A methionine on a helix of the phosphocarrier protein HPr, from Eubacteriales, lies amid several heavy-chain side chains of the starting antibody Fv. All binding effects described here are computed estimates, as are the structures, and would need confirming by experiment.

Target sequence: MTTRKVIAADIESRYEAPGAELVRIACQFQSRIMLKSGDMHINAKSIMGMMAFRPSKGMEIEITAEGDDEEEAVIGIEAFLKNDQVR

Starting antibody: VH: QVQLQQSGPRLVRPSQTLSLTCAISGDSISSTPRLWSWIRQSPSRGLEWLGRTFYYYPWYNDYAVSVKSRITVNPDTSRNQFTLQLNSVTPEDTALYYCAREEFGTNLNGTYLAYWGQGTLVTVSS VL: QSALTQPASVSGSPGQSITISCTGTSSFDIGYNAVSWYQQHPDKAPKVLLYENSKRPSGVSSRFSGSKSGNTASLTISGLQAEDQADYHCSSFDDDDLIVFGGGTKLTVL

The two are predicted to dock like this:
Amino acid sequence: MTTRKVIAADIESRYEAPGAELVRIACQFQSRIMLKSGDMHINAKSIMGMMAFRPSKGMEIEITAEGDDEEEAVIGIEAFLKNDQVR
Amino acid sequence: QVQLQQSGPRLVRPSQTLSLTCAISGDSISSTPRLWSWIRQSPSRGLEWLGRTFYYYPWYNDYAVSVKSRITVNPDTSRNQFTLQLNSVTPEDTALYYCAREEFGTNLNGTYLAYWGQGTLVTVSS
Amino acid sequence: QSALTQPASVSGSPGQSITISCTGTSSFDIGYNAVSWYQQHPDKAPKVLLYENSKRPSGVSSRFSGSKSGNTASLTISGLQAEDQADYHCSSFDDDDLIVFGGGTKLTVL
Repeated sequence: MTTRKVIAADIESRYEAPGAELVRIACQFQSRIMLKSGDMHINAKSIMGMMAFRPSKGMEIEITAEGDDEEEAVIGIEAFLKNDQVR
Repeated sequence: QVQLQQSGPRLVRPSQTLSLTCAISGDSISSTPRLWSWIRQSPSRGLEWLGRTFYYYPWYNDYAVSVKSRITVNPDTSRNQFTLQLNSVTPEDTALYYCAREEFGTNLNGTYLAYWGQGTLVTVSS
Repeated sequence: QSALTQPASVSGSPGQSITISCTGTSSFDIGYNAVSWYQQHPDKAPKVLLYENSKRPSGVSSRFSGSKSGNTASLTISGLQAEDQADYHCSSFDDDDLIVFGGGTKLTVL
């Protein structure tokens, strides 16, 4: 199980719906991925959950992944949230 | 403030398509994180959730397994309404039909049906 | 045929407390899924009383409280009043976030 905290960058400047893109990214991994912010926690692969979670600039997000590709999953999610993705 | 006004025919013949409309006032059908659901109620089955539509770039649908092969729920953004279409009806589809606005709980642990339409009794009979 | 079992009826006298149960089956466990409760008076649409097992929306009396233990959720109505006479429905979710209702409970206030 791999856990990492990140503060989301201005991801809304790159995507109309950052949460929808994040679900697409999360679904590329086999690991179970959970996102937590305050009392909110959701499955990163759930479009309904992500709609309500609404990742946005300045939000502190705890990423937890568990599975064979858990390290890669955390790195991929963190890169998106930091605007570090290559387009 | 939010009001859901239902309309549609009250008598449908077996094998035909049941169609109902839910008009929304006081909110936009494209609002997030809102979901728009249909529910029905009958003496033999009680309350049955049928399906939902919701907007999150683009539109999504979820349908109850029992009706998934026959149901469509469509948004109409220009009229700020959503429709239920249930194909190939039988007398077992006779029920009081409701539309509702579905909302997330504060900890995002599931949803609940916060606002309900007035209900439409649909009879499926020859 | 509901995956959530409620008693068909309960009764109580004004001023008493009553509890309505909502229990999953062996194949439909509500331990990890939120439970909601709805009140329905005759000829009216249901109205939400509780969500996330125990949370009250604005405007719902604190006489309505909820809990969940294992595979059973409970709605408790304290200080029972005549206007509490209604049908009560629980709901929860399957693993695909689809809503499932209980069979409903008719509360009679005597």

Numbering runs sequentially along each chain, rather than by an antibody scheme. Each step alters the baseline, the best design so far, and changes carry forward only where stated.

## Step 1

Heavy-chain Y56 touches target G19, A20, I47, M50 and M51, while heavy-chain F104 meets target M48, M51 and A52. What do Y56F and F104D do?

Result: Predicted affinity is about the same. Phenylalanine keeps the tyrosine's contacts, suggesting the hydroxyl is dispensable here. Aspartate trades nonpolar packing for a hydrogen bond to the target's A52 backbone.

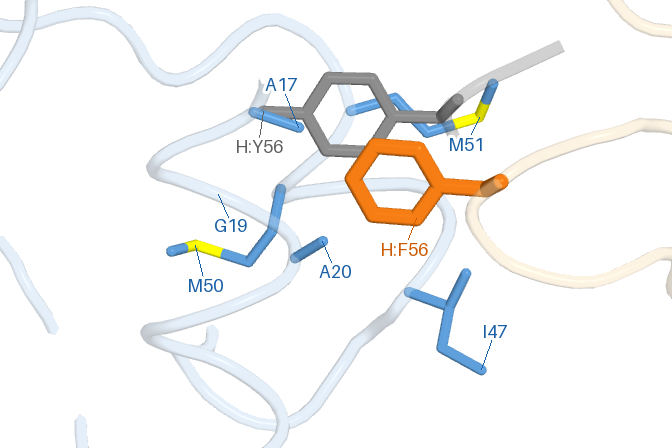
Heavy-chain Y56F, old side chain gray and new orange, with target residues including G19, I47 and M51 in blue. Throughout, dashed lines are the polar contacts of just the one model drawn; some don't hold up in repeat predictions, and the text doesn't count them.

## Step 2

Heavy-chain R34 grazes target M51, and heavy-chain F54 rests against target I47, M48 and M51. How do R34I and F54D fare?

Result: They bring a large predicted loss, and the complex cannot be modelled reliably. A charge facing three nonpolar side chains is a plausible cause.

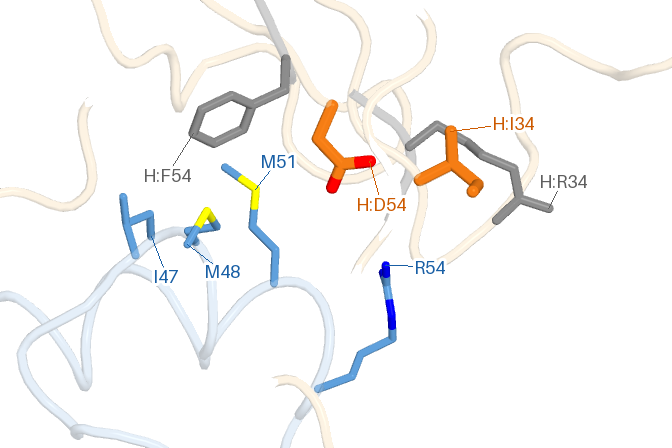
Heavy-chain F54D and R34I with target I47, M48, M51 and R54.

## Step 3

Heavy-chain T32 touches target M51, while heavy-chain T106 has no lasting contact. What follows from T32S and T106N?

Result: The pair comes out ahead in the prediction and joins the baseline. Serine keeps the M51 contact and hydrogen-bonds to target R54, while asparagine brushes target M40. The added bond may help, though neither change is tested alone.

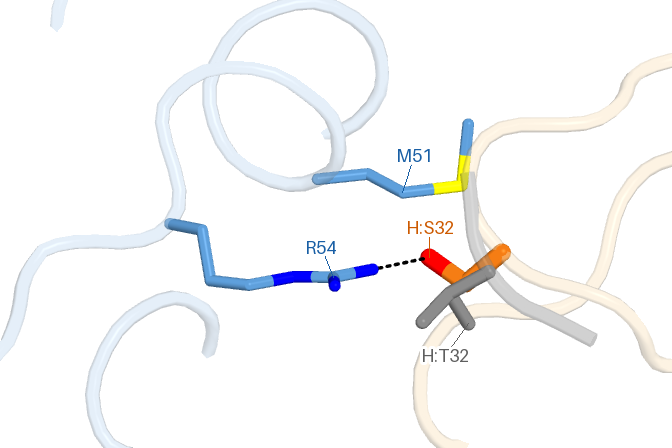
Heavy-chain T32S with target M51 and R54.

## Step 4

Heavy-chain R52 lies against target M48, and heavy-chain Y56 now supplements its packing with a hydrogen bond to the target's G19 backbone. What about R52S with Y56D?

Result: Predicted affinity is far lower, with no dependable binding geometry. Short polar side chains probably cannot cover this hydrophobic surface.

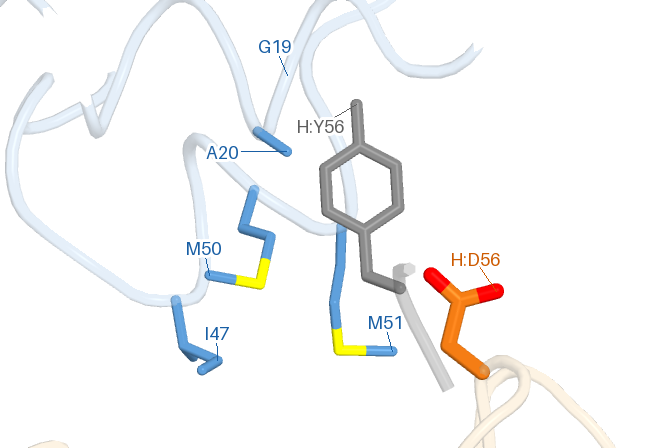
Heavy-chain Y56D with target G19, A20, I47 and M51.

## Step 5

Light-chain N53 and L98 make no consistent target contact. Do N53D and L98R matter?

Result: They are expected to enhance affinity, and both are kept. Neither new residue settles against the target, though heavy-chain N107 gains a backbone-to-backbone hydrogen bond with target H41. The effect may be indirect.

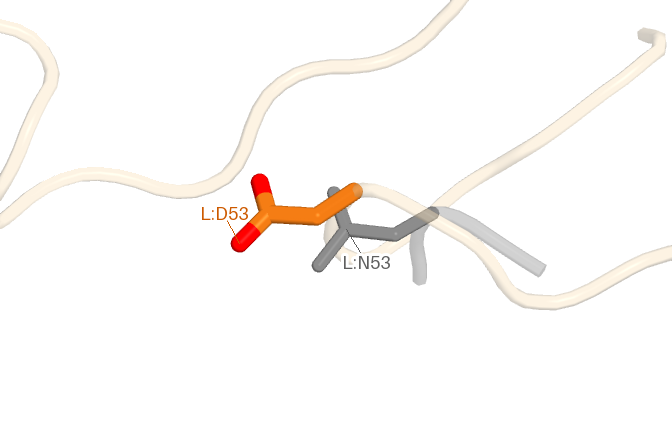
Light-chain N53D, with no target residue near enough to draw.

## Step 6

Heavy-chain L108 nestles among target M40, I42, A52 and F53, and heavy-chain R52 meets target M48. How do R52I and L108M compare?

Result: The design falls far behind in the prediction. Isoleucine still reaches target M48, but methionine loses target I42 and F53. Leucine's branched shape may fit better, although removing the arginine could also contribute.

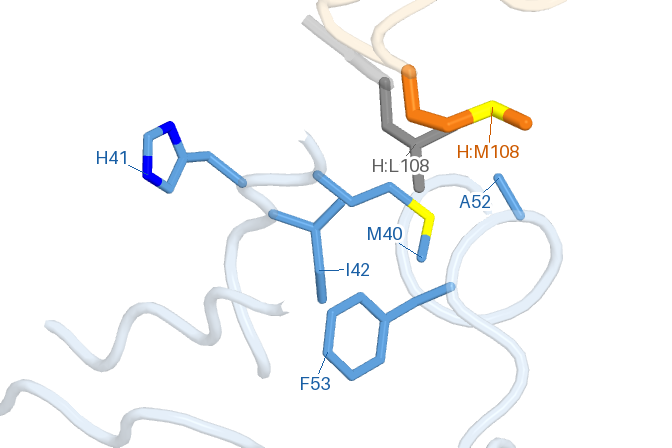
Heavy-chain L108M with target M40, I42, A52 and F53.

## Step 7

Heavy-chain Y56 spans target A17, G19, A20, I47 and M51, while heavy-chain N107 touches target D39 and bonds to H41. What happens with Y56G and N107S?

Result: Predicted affinity is lower. Serine preserves the backbone bond, but glycine only skims target M51, so the missing ring is the likelier cause.

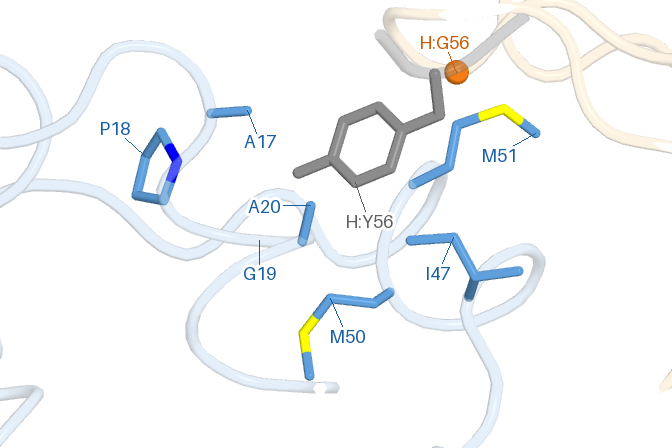
Heavy-chain Y56G with target A17, G19, A20, I47 and M51.

## Step 8

Heavy-chain L35 contacts target M48 and M51, and heavy-chain Y60 contacts target I47. Where do L35A and Y60R lead?

Result: There is a predicted gain, and both enter the baseline. Alanine hardly reaches target M48, while arginine retains target I47. Heavy-chain Y56 and F104 pick up target M50 and M51 respectively, though heavy-chain N107 loses its backbone bond. Perhaps the changes let neighboring rings settle closer.

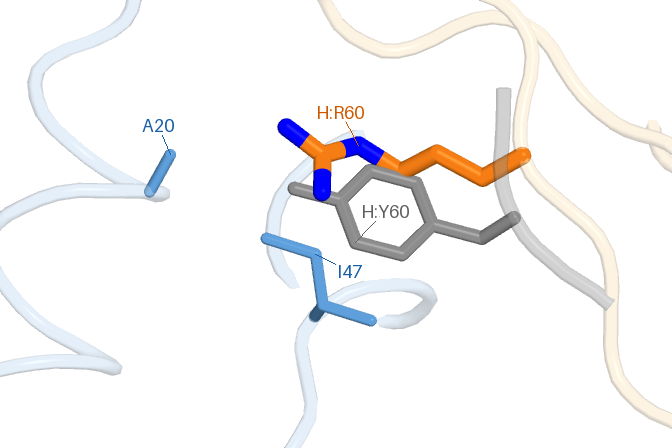
Heavy-chain Y60R with target A20 and I47.

## Step 9

Heavy-chain N109 touches target I42 and bonds to the N43 backbone; light-chain D97 bonds to target S46 and touches M48. What do heavy-chain N109S and light-chain D97Q bring?

Result: The prediction is essentially level. Serine keeps the backbone bond, and glutamine touches target S46 without bonding, suggesting some tolerance at these polar positions.

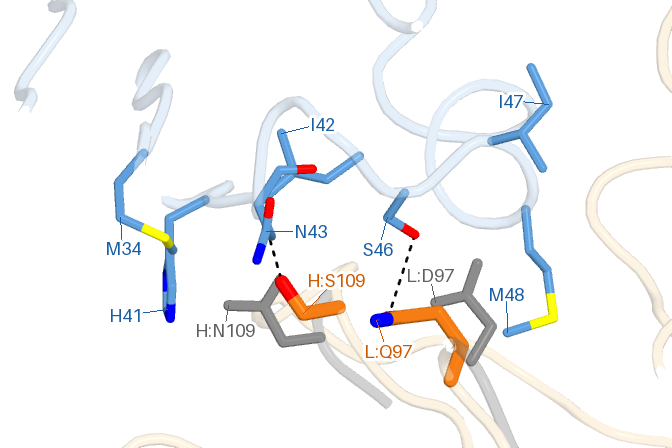
Heavy-chain N109S and light-chain D97Q with target I42, N43, S46 and M48.

## Step 10

Heavy-chain Y55 and light-chain D95 only graze target M51 and N43, respectively. Do Y55W and D95Q shift anything?

Result: Predicted affinity holds about steady. Tryptophan remains marginal and glutamine makes no stable contact, as might be expected at the rim.

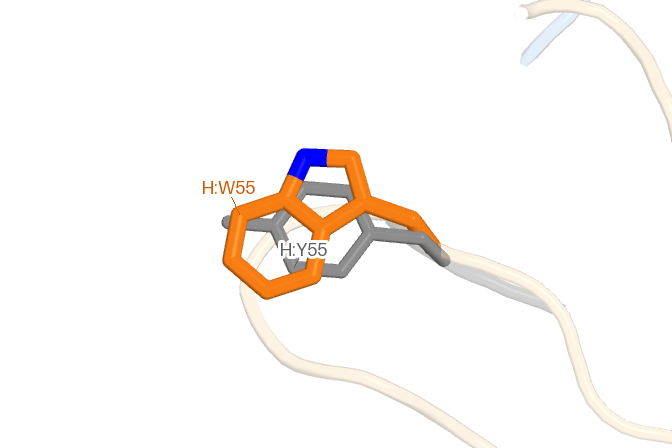
Heavy-chain Y55W, with no target residue close enough to show.

## Step 11

Heavy-chain F54 covers target I47, M48 and M51, sharing I47 with heavy-chain R60. What comes of F54Y and R60V?

Result: They are expected to reduce affinity. Tyrosine hydrogen-bonds to the target's M48 backbone, but both positions lose target I47. The bond apparently does not repay the lost packing.

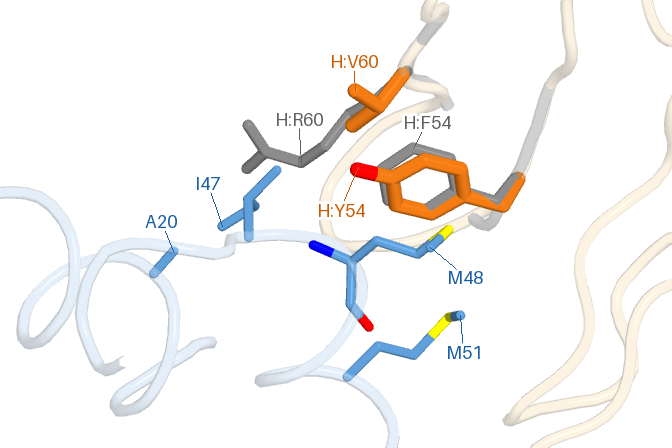
Heavy-chain F54Y and R60V with target I47, M48 and M51.

## Step 12

Heavy-chain S32 now just brushes target M51, while heavy-chain L108 contacts target M40, H41, I42, A52 and F53. How do S32E and L108A perform?

Result: The predicted loss is large. Glutamate scarcely meets target R54. Alanine gives up leucine's packing and its backbone bond to target H41, probably leaving a hydrophobic patch uncovered.

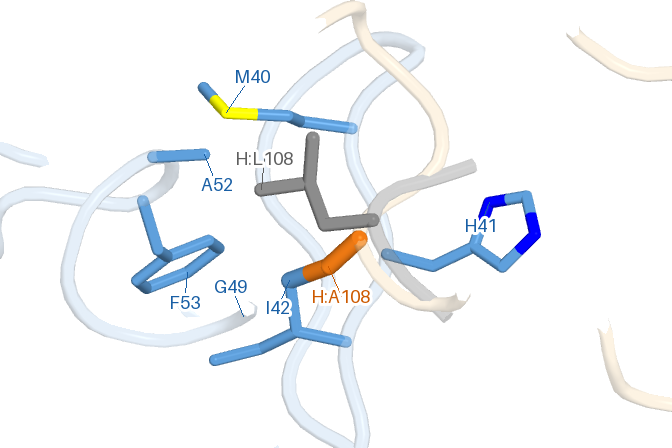
Heavy-chain L108A with target M40, H41, I42, A52 and F53.

## Step 13

Heavy-chain R60 touches target I47, and heavy-chain N106 now touches target D39 and pairs with the H41 backbone. What if R60Y and N106T restore the starting residues?

Result: Predicted affinity is much lower. Tyrosine keeps target I47, but threonine loses both partners, with heavy-chain N107 taking over the backbone bond. Heavy-chain Y56 also loses target A17 and G19, suggesting a wider shift.

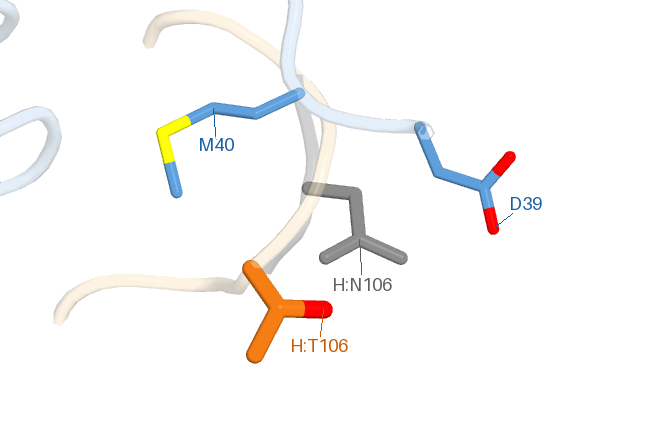
Heavy-chain N106T with target D39 and M40.

## Step 14

Heavy-chain F54 and Y56 together cover target A17, G19, A20, I47, M48, M50 and M51. What is the effect of F54I and Y56M?

Result: This pair comes out far behind in the prediction. Isoleucine only skims target M48, and methionine retains just target I47 and M51. Hydrophobicity without broad, flat rings seems insufficient.

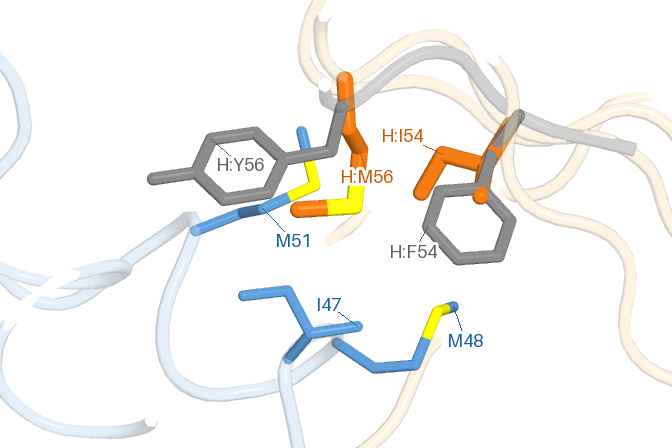
Heavy-chain Y56M and F54I with target I47, M48 and M51, the old binder overlaid on the new pose.

## Step 15

Heavy-chain S32 grazes target M51, and light-chain F93 leans on target M48. What do S32N and F93Y yield?

Result: Predicted affinity hardly moves. Asparagine engages target M51 more while tyrosine engages target M48 less, so the effects may cancel.

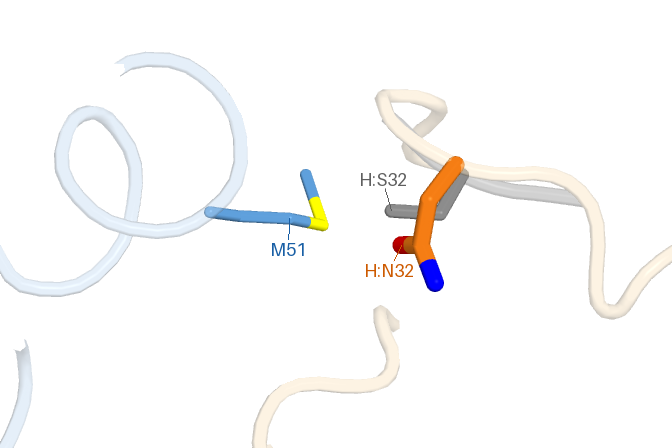
Heavy-chain S32N with target M51.

## Step 16

Heavy-chain R52 meets target M48, and heavy-chain N106 meets target D39 and H41. How does the design respond to R52Y and N106D?

Result: It suffers a large predicted loss. Tyrosine keeps target M48, but aspartate disengages, possibly repelled by target D39. Either change could be responsible.

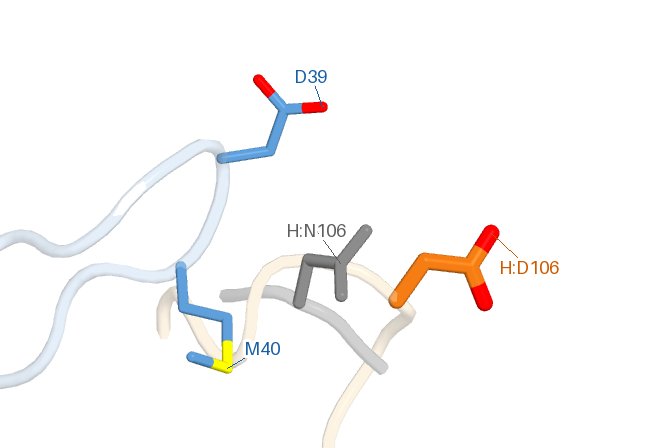
Heavy-chain N106D with target D39 and M40.

## Step 17

Heavy-chain P33 sits against target M51 and A52, and heavy-chain F54 against target I47, M48 and M51. What about P33V with F54M?

Result: They are expected to reduce affinity sharply. No trustworthy complex emerges, so contacts offer no explanation, but losing two rigid rings may loosen the fit.

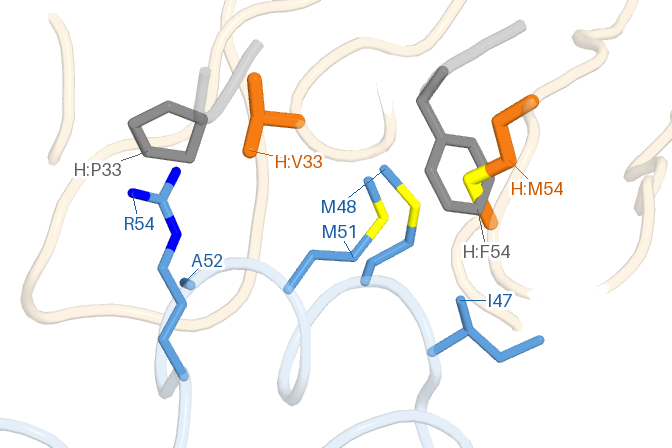
Heavy-chain F54M and P33V with target I47, M48, M51 and A52.

## Step 18

Heavy-chain L108 covers the patch around target M40 and F53, while light-chain D97 contacts target S46 and M48. Where do L108T and D97S leave the design?

Result: It lands far behind in the prediction. Serine preserves the hydrogen bond to target S46, whereas threonine merely brushes target A52, probably being too short and polar.

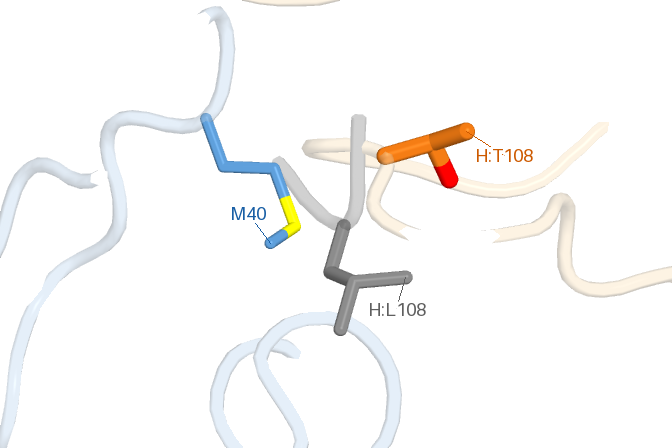
Heavy-chain L108T with target M40, the old binder overlaid on the new pose.

## What the predictions favor

The best design is the baseline from step 8, far ahead of the start in predicted affinity. It carries heavy-chain T32S, L35A, Y60R and T106N, plus light-chain N53D and L98R.

Final antibody: VH: QVQLQQSGPRLVRPSQTLSLTCAISGDSISSSPRAWSWIRQSPSRGLEWLGRTFYYYPWRNDYAVSVKSRITVNPDTSRNQFTLQLNSVTPEDTALYYCAREEFGNNLNGTYLAYWGQGTLVTVSS VL: QSALTQPASVSGSPGQSITISCTGTSSFDIGYNAVSWYQQHPDKAPKVLLYEDSKRPSGVSSRFSGSKSGNTASLTISGLQAEDQADYHCSSFDDDDRIVFGGGTKLTVL

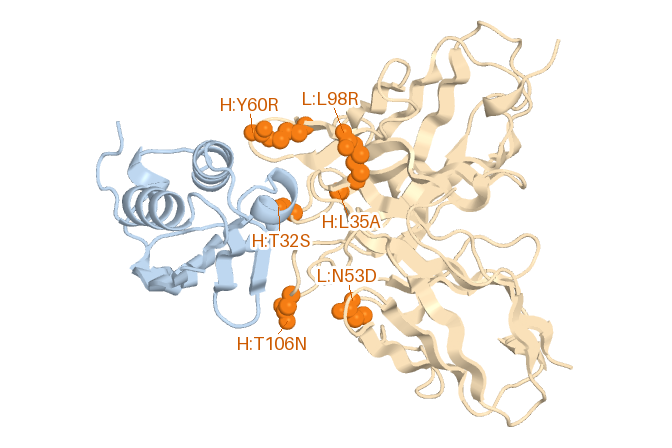
The final complex, target pale blue and binder pale orange, with side chains that differ from the start as orange spheres.

The predictions favor aromatic rings at heavy-chain 54 and 56 over target I47, M48 and M51, and leucine at heavy-chain 108 against target M40, I42, A52 and F53. Around this core, they favor arginines at heavy-chain 52 and 60 and a neutral asparagine at heavy-chain 106, in a loop that hydrogen-bonds to the target's H41 and N43 backbone. Heavy-chain 55 and 109 appear more tolerant.

They argue against shrinking the core side chains, swapping them for flexible methionine, or placing aspartate at heavy-chain 54, 56 or 106. Because every step pairs two changes, each single-position preference remains an inference.